Side-chain changes in a nanobody against an HPt domain-containing protein

The target is an HPt domain-containing protein: MSKEETKIDVLLTTLWDRNLPLLRERLDTLDRAAAAAASGGHLPETLRSDALGIAHKLSGSLGMFGRHRGTEIAREMEAILRDMAPTDLPRLAVLAAELRSAVFPEG

The starting binder is a nanobody: EVQLVESGGGLVQPGGSLRLSCAASGFDFEYYAMSWVRQAPGKGLEWVATIVQDGDLSDYVDSVQGRFTISRDNAKKSLYLQMNSLRAEDTAVYYCARIKYNIGTRRVDMDKRGQGTLVTVSS

Predicted complex (target, then binder):
């Protein structure tokens, strides 16, 4: 790797590492929204709105990292959180788990 | 269609300043790190600077450190390069480039680049 390639790699690795706590917090919020949606359909509006924003941000940001599957999952979660169709709500928990695996394939 | 359009180049004397702009369209600009690269006459591409998505981390090739400032405005989908204390060796076509980065393999790819804007630093 050239000196210049090393500088860019270090910059982007630094960004990734610094954002890991935020990324984990965002995934945890999606899990909380999925769990609330499953427990009788009482997903608080503030949690739904936050989760919707998170799904939207992840669907955009994962494209830069070549995470196509994660992008697709995040987009589907965004649609479910926007529409809140009762038949789709149980799927949120499955999608949240799959998204975490797509972001962290080695744990 | 992804488009990157550079502007702001021109002829300037040594020691002078220029501000380059890059207008982005056709993609969610705010989700991508962006770079400036340059090509001097008869030379290969040289990386100049990179800025992360929200603008709070950036880095530069050593030869421009302290003289150039990369910045972005995500609301305007625009990338900028403020060039101060210009030298003859800064003469080049400057390109705006979009970054892709595979975190697992640690590979940087500049998958889109504009047509460039010419900067000439001469007495």
């Amino acid at each position: 790797m050239s000196k210049e390639e090393t500088k860019i790699d270090v910059l982007l690795t630094t960004l990734w590492d610094r954002n890991l706590p935020l990324l984990r917090e965002r995934l945890d919020t999606l899990d909380r929204a999925a769990a609330a949606a499953a427990s009788g359909g009482h997903l608080p509006e503030t949690l739904r709105s936050d989760a919707l924003g998170i799904a939207h941000k992840l669907s955009g940001s994962l494209g830069m990292f070549g995470r196509h599957r994660g992008t697709e999952i995040a987009r589907e979660m965004e649609a479910i959180l926007r529409d809140m169709a009762p038949t789709d709500l149980p799927r949120l928990a499955v999608l949240a788990a799959e998204l975490r695996s797509a972001v962290f394939p080695e744990g | 269609e992804v488009q990157l359009v550079e502007s702001g180049g021109g002829l300037v004397q040594p020691g002078g300043s220029l501000r380059l702009s890059c207008a982005a369209s056709g993609f969610d600009f705010e989700y991508y790190a962006m770079s400036w690269v340059r090509q001097a006459p008869g030379k290969g591409l040289e990386w100049v600077a990179t800025i992360v998505q929200d603008g709070d981390l950036s880095d530069y090739v050593d030869s421009v450190q302290g003289r150039f400032t990369i910045s972005r405005d995500n609301a305007k989908k625009s990338l900028y390069l403020q060039m101060n204390s210009l030298r003859a060796e800064d003469t080049a076509v400057y390109y705006c480039a979009r970054i892709k980065y595979n975190i697992g393999t640690r590979r940087v790819d500049m998958d889109k680049r504009g047509q460039g804007t010419l900067v000439t630093v001469s007495s």

The site is mostly helical. The target offers a hydrophobic surface of Ile8, Leu11, Leu12, Leu15, Met64 and Phe65, along with charged Lys3, Lys7, Asp9 and Arg18. All structures and binding outcomes here are computed predictions, not measurements. Numbering is sequential along each chain and follows no antibody scheme. Each variant is made from the best design so far, the incumbent, and its changes are kept only if it improves on it.

The first variant changes Ala33 to Gln in CDR1, where the alanine rests against target Met64. When this is applied, predicted binding weakens greatly. No reliable bound arrangement emerges, perhaps because there is room for little more than a methyl group.

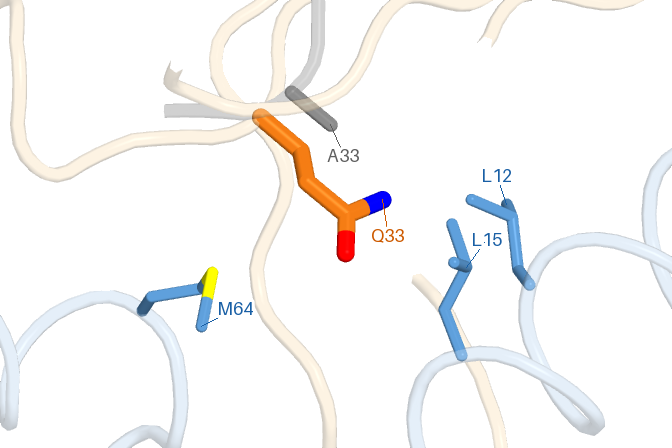
Ala33 to Gln near target Leu12, Leu15 and Met64, with the old side chain gray, the new one orange and target residues blue. The close-ups each come from a single predicted structure, whose polar contacts are dashed; the text goes by what most predictions agree on, which may be fewer bonds.

Arg106 to Asn replaces a CDR3 residue that forms a salt bridge with target Asp9. The expected effect on affinity is detrimental. The binder cannot be placed with confidence, and the lost charge pair is a likely cause.

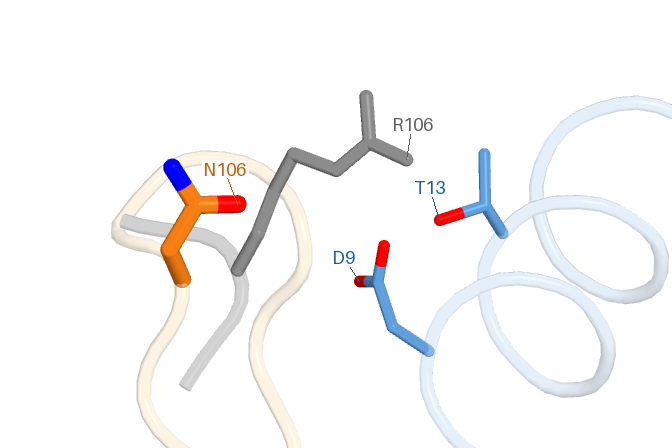
Arg106 to Asn, overlaid on the incumbent's pose, near target Asp9 and Thr13.

Thr50 to Phe comes with Tyr101 to Asn. In CDR2, the threonine touches target Leu11, while the CDR3 tyrosine hydrogen-bonds to target Asp9 and Thr13 and lies against Leu12 and Phe65. Introduced into the incumbent, the pair produces a large predicted loss in binding. The pose is uncertain, and either crowding at position 50 or the missing ring at 101 could be responsible.

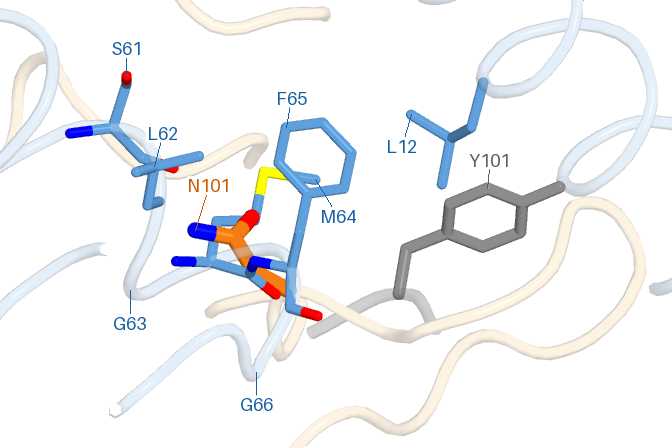
Tyr101 to Asn, overlaid on the incumbent's pose, near target Leu12, Met64 and Phe65.

Val108 to Ala trims a CDR3 side chain that meets target Ile8. This variant gives a predicted affinity loss. There is no dependable structure to inspect, but alanine probably covers less of the isoleucine.

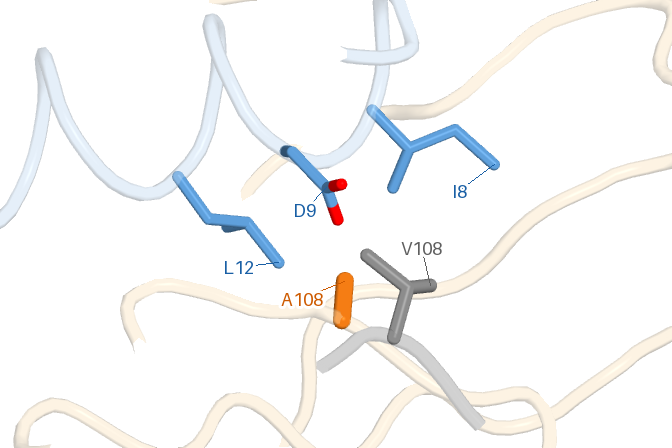
Val108 to Ala near target Ile8, Asp9 and Leu12.

Arg106 to Ile puts a branched hydrocarbon in place of the partner of target Asp9. Compared with the incumbent's, its modelled affinity is lower. Its placement is unresolved, though hydrophobic bulk appears to be no substitute for the salt bridge.

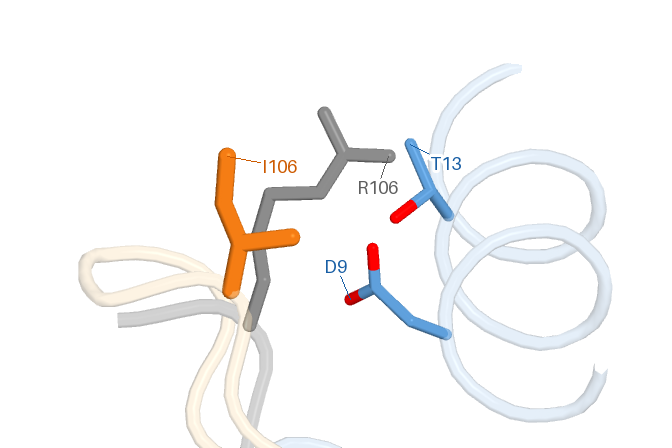
Arg106 to Ile near target Asp9 and Thr13.

Arg106 to Gln offers that same aspartate a fairly long, neutral hydrogen-bond donor. With this change, binding is expected to weaken, and again no pose is trustworthy. Asn, Ile and Gln all fall short, which suggests that arginine's charge, perhaps with its reach, is what counts.

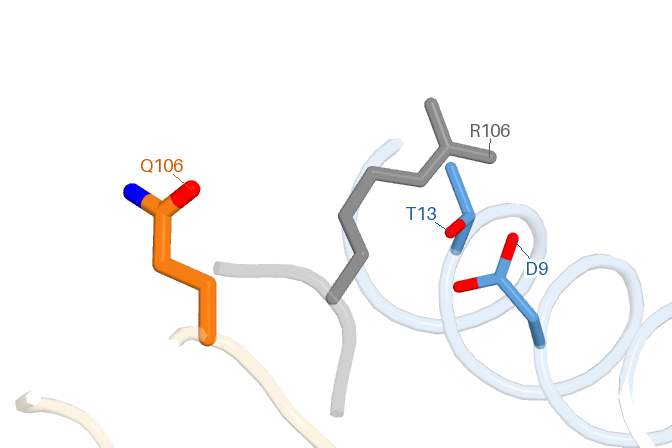
Arg106 to Gln, overlaid on the incumbent's pose, near target Asp9 and Thr13.

Asp56 to Ser removes a CDR2 salt bridge to target Arg18. The predicted effect on affinity is beneficial, and this becomes the incumbent. Serine hydrogen-bonds to the same arginine. Binder Thr50 gains target Ile8, binder Leu57 gains target Thr14, and binder Ala33 trades target Met64 for Leu12. A small neutral group may cost less to desolvate and let the neighbouring residues settle more closely.

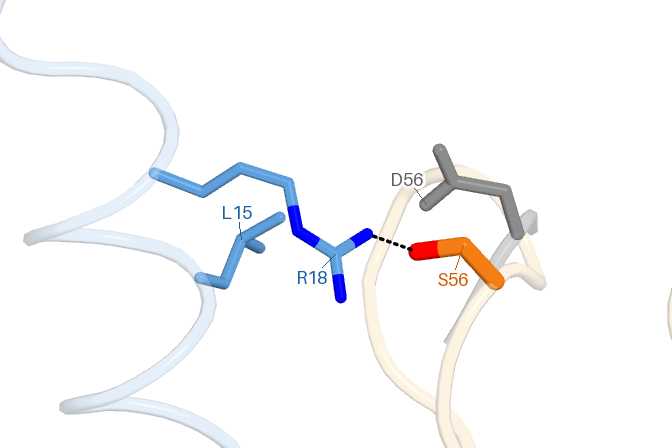
Asp56 to Ser near target Leu15 and Arg18.

Gln53 to Phe alters a CDR2 residue lying against target Leu15 and Met64. Introduced into the incumbent, it produces essentially no net change in computed binding, so glutamine stays. The ring touches the same two residues, while binder Ser56 loses its hydrogen bond, possibly cancelling any hydrophobic benefit.

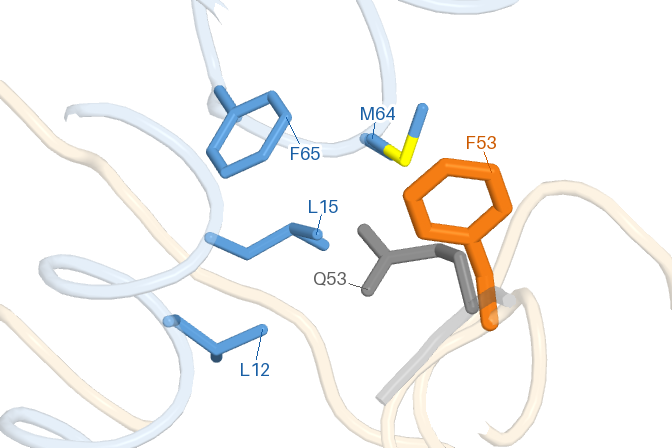
Gln53 to Phe near target Leu12, Leu15, Met64 and Phe65.

Ser56 to Glu swaps the hydroxyl bonded to target Arg18 for a long acidic side chain. The result is a predicted affinity loss. Glutamate only grazes the arginine, and binder Ala33 loses target Leu12. Both acids trail serine here, so fit seems to matter more than complementary charge.

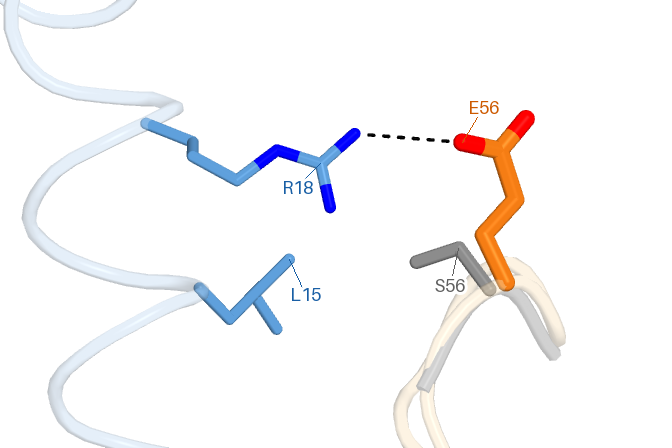
Ser56 to Glu near target Leu15 and Arg18.

Gln53 to Tyr is paired with Tyr101 to His. The glutamine contacts target Leu15 and Met64, and the original tyrosine contacts target Asp9, Leu12 and Phe65. The variant's modelled affinity is lower than the incumbent's. Binder Tyr53 keeps its position's contacts and adds a hydrogen bond to target Asn19, while binder His101 still bonds to target Asp9 but gives up Phe65. That lost aromatic packing is a plausible cause, though the two changes cannot be separated.

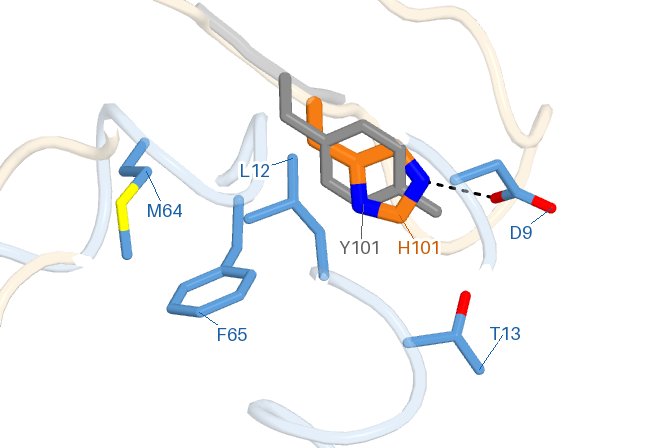
Tyr101 to His near target Asp9, Leu12 and Phe65.

Gln53 to Leu, again beside target Leu15 and Met64, comes with Gly104 to Ser in CDR3, where glycine scarcely reaches target Arg67. When both are applied, binding is predicted to strengthen, and both join Ser56 in the incumbent. Leucine retains the two hydrophobic partners, the new serine hydrogen-bonds to target Arg67, and binder Ile99 picks up target Met64. Better nonpolar matching, the added bond or both could account for the gain.

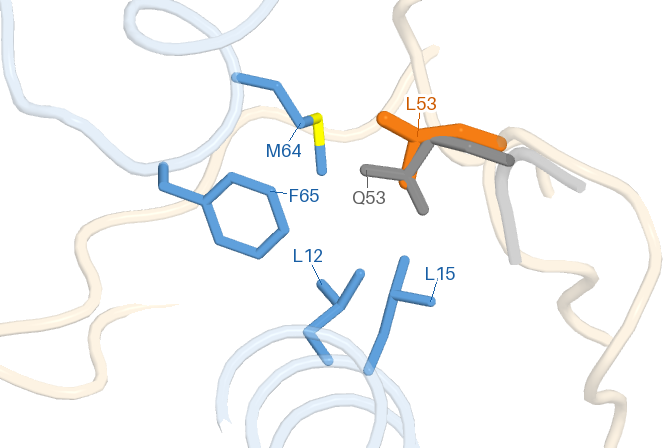
Gln53 to Leu near target Leu12, Leu15, Met64 and Phe65.

Leu57 to Val shortens a CDR2 contact with target Thr14 and Leu15, while Val108 to Tyr enlarges a residue touching target Glu5, Ile8 and Asp9. The expected effect on affinity is strongly detrimental. Val57 hardly meets the target, and Tyr108 lies against target Asp9, Leu12, Met64 and Phe65, leaving Ile8. Binder Asp59 also loses its salt bridge to target Lys7, suggesting that the pair disturbs the wider interface.

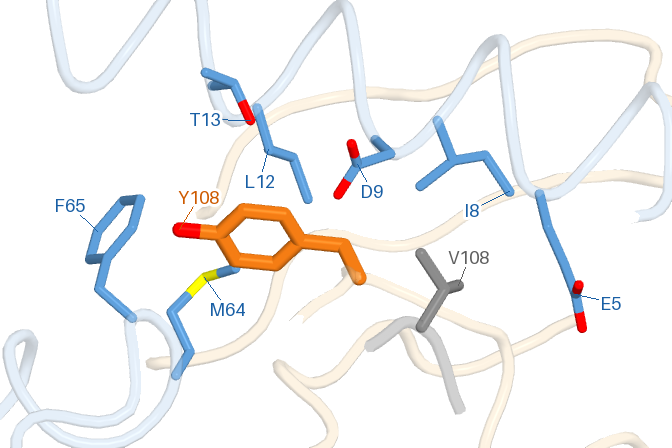
Val108 to Tyr near target Ile8, Asp9, Leu12, Met64 and Phe65.

Leu57 to Phe and Ser58 to His enlarge adjacent CDR2 residues, the first against target Thr14 and Leu15, the second just brushing target Leu11. Introduced into the incumbent, they produce a large loss in predicted binding. No convincing complex results, possibly because one or both rings do not fit.

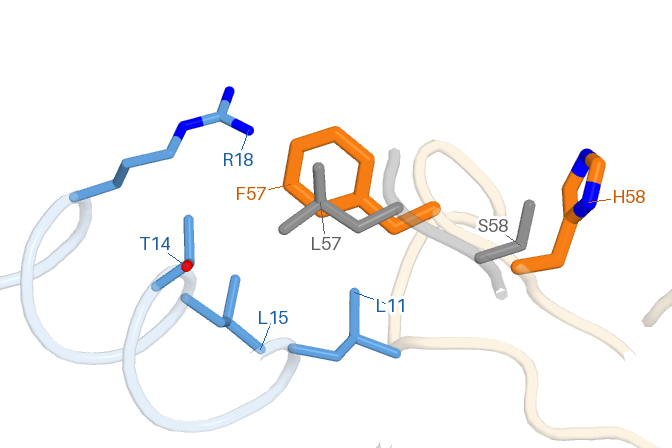
Leu57 to Phe and Ser58 to His near target Leu11, Thr14, Leu15 and Arg18.

Asn102 to Asp adds a charge in CDR3, on the fringe of target Phe65, Gly66 and Arg67. Predicted affinity is roughly at parity, and the change is not kept. Aspartate remains just as peripheral and forms no salt bridge with the arginine, which probably explains the indifference.

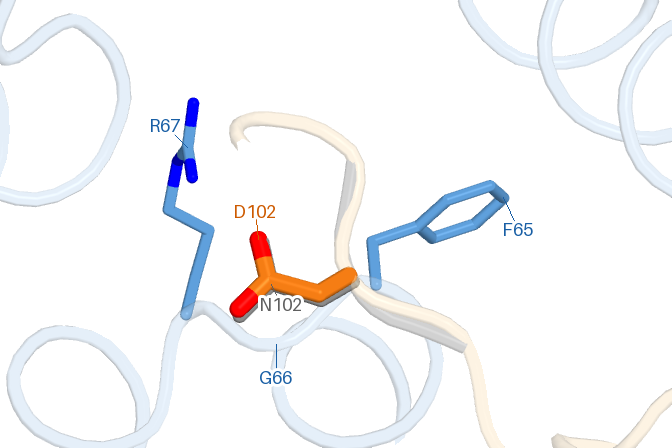
Asn102 to Asp near target Phe65, Gly66 and Arg67.

Met110 to Phe replaces a CDR3 residue in marginal contact with target Ile8. Its modelled affinity is about the same as the incumbent's, so methionine stays. The ring does pack against the isoleucine, but binder Ser56 loses its hydrogen bond and binder Val108 loses target Glu5 and Asp9. It looks like an even trade.

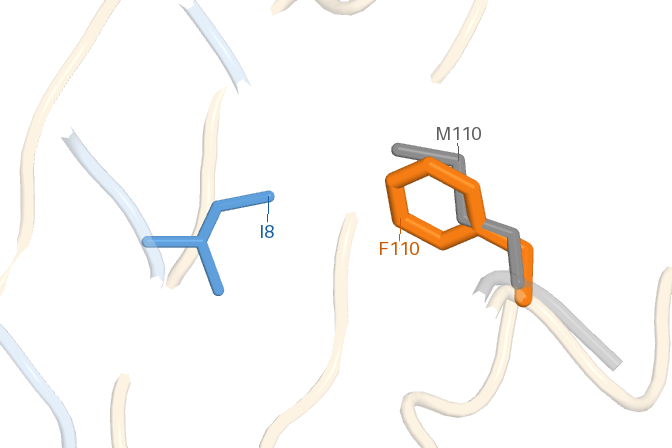
Met110 to Phe near target Ile8.

Ser104 to Thr adds a methyl to the residue that hydrogen-bonds to target Arg67. When it is applied, binding is expected to persist largely unchanged, and serine is retained. Threonine makes the same bond, so either hydroxyl seems to serve.

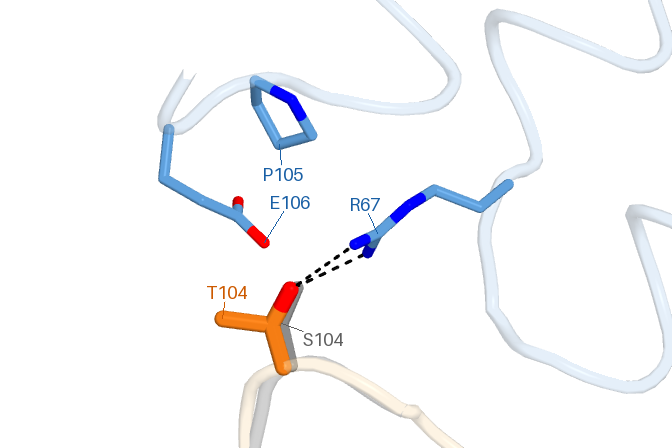
Ser104 to Thr near target Arg67, Pro105 and Glu106.

Tyr32 to Arg exchanges a CDR1 ring resting on target Met64 for a flexible cation. The predicted effect on affinity is strongly beneficial, making this the incumbent. Arginine rests on the same methionine and gains no new partner, so the contacts do not explain the improvement.

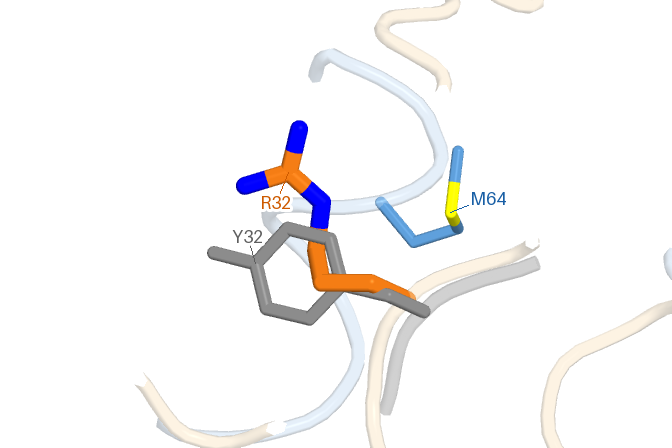
Tyr32 to Arg near target Met64.

Ser35 to Val alters the end of CDR1, where serine has only a glancing contact with target Ile8. Introduced into the incumbent, it produces a large computed loss in binding. Valine's contact is equally faint, so the interface offers no explanation. A branched side chain might instead disturb the nanobody's own packing.

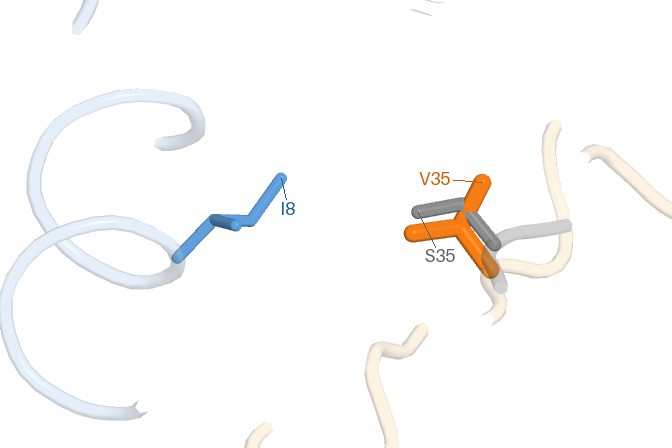
Ser35 to Val near target Ile8.

Val52 to Arg is combined with Tyr101 to Leu. The CDR2 valine sits on target Leu11 and Leu15, and the tyrosine bonds to target Asp9 while covering Leu12 and Phe65. Compared with the incumbent's, predicted affinity is far lower, with no well-defined pose. A charge forced against two leucines could be at fault, as could the loss of tyrosine's ring and hydroxyl.

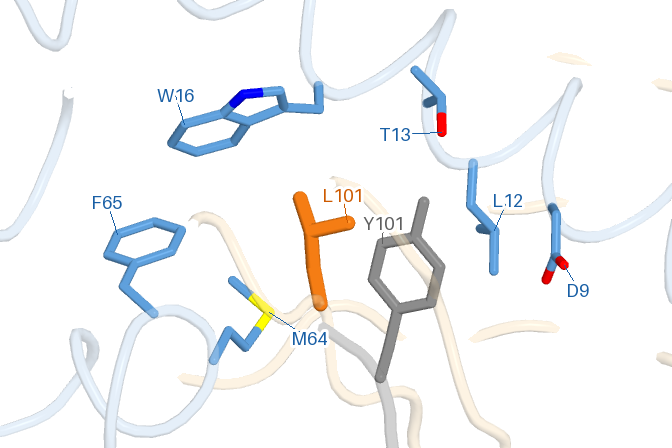
Tyr101 to Leu near target Asp9, Leu12, Trp16 and Phe65.

The best design overall carries Tyr32 to Arg, Gln53 to Leu, Asp56 to Ser and Gly104 to Ser. Its interface is modelled with confidence, and it is predicted to bind far better than the start.

Its sequence is: EVQLVESGGGLVQPGGSLRLSCAASGFDFEYRAMSWVRQAPGKGLEWVATIVLDGSLSDYVDSVQGRFTISRDNAKKSLYLQMNSLRAEDTAVYYCARIKYNISTRRVDMDKRGQGTLVTVSS

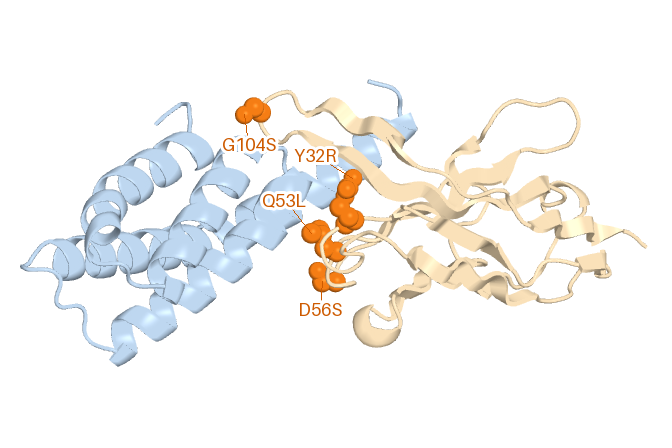
The final complex, with the target pale blue, the binder pale orange and side chains that differ from the start as orange spheres.

Against this target, the predictions favor modestly sized nonpolar side chains over the hydrophobic surface: binder Val52, Leu53 and Leu57 around target Leu15, Val108 on target Ile8, and a small Ala33 by target Met64. They also favor keeping binder Tyr101, which combines packing with a hydrogen bond, although it is only ever replaced alongside another change.

Among the polar positions, they favor arginine at binder 32, arginine at 106 opposite target Asp9, and a small neutral serine at 56 beside target Arg18. Either Ser or Thr suits 104, facing target Arg67, though the credit for Ser104 is shared with Leu53. In the final model, binder Asp54 pairs with target Arg18, binder Asp59 and Asp62 with target Lys7, and binder Trp47 and Ile103 add packing, but no variant tests these.

The predictions disfavor neutral replacements at binder 106, acids at 56, glutamine at 33, valine at 35 and alanine at 108. Paired changes also warn, less specifically, against rings at 50, 57, 58 or 108, a shorter residue at 57 and a charge at 52.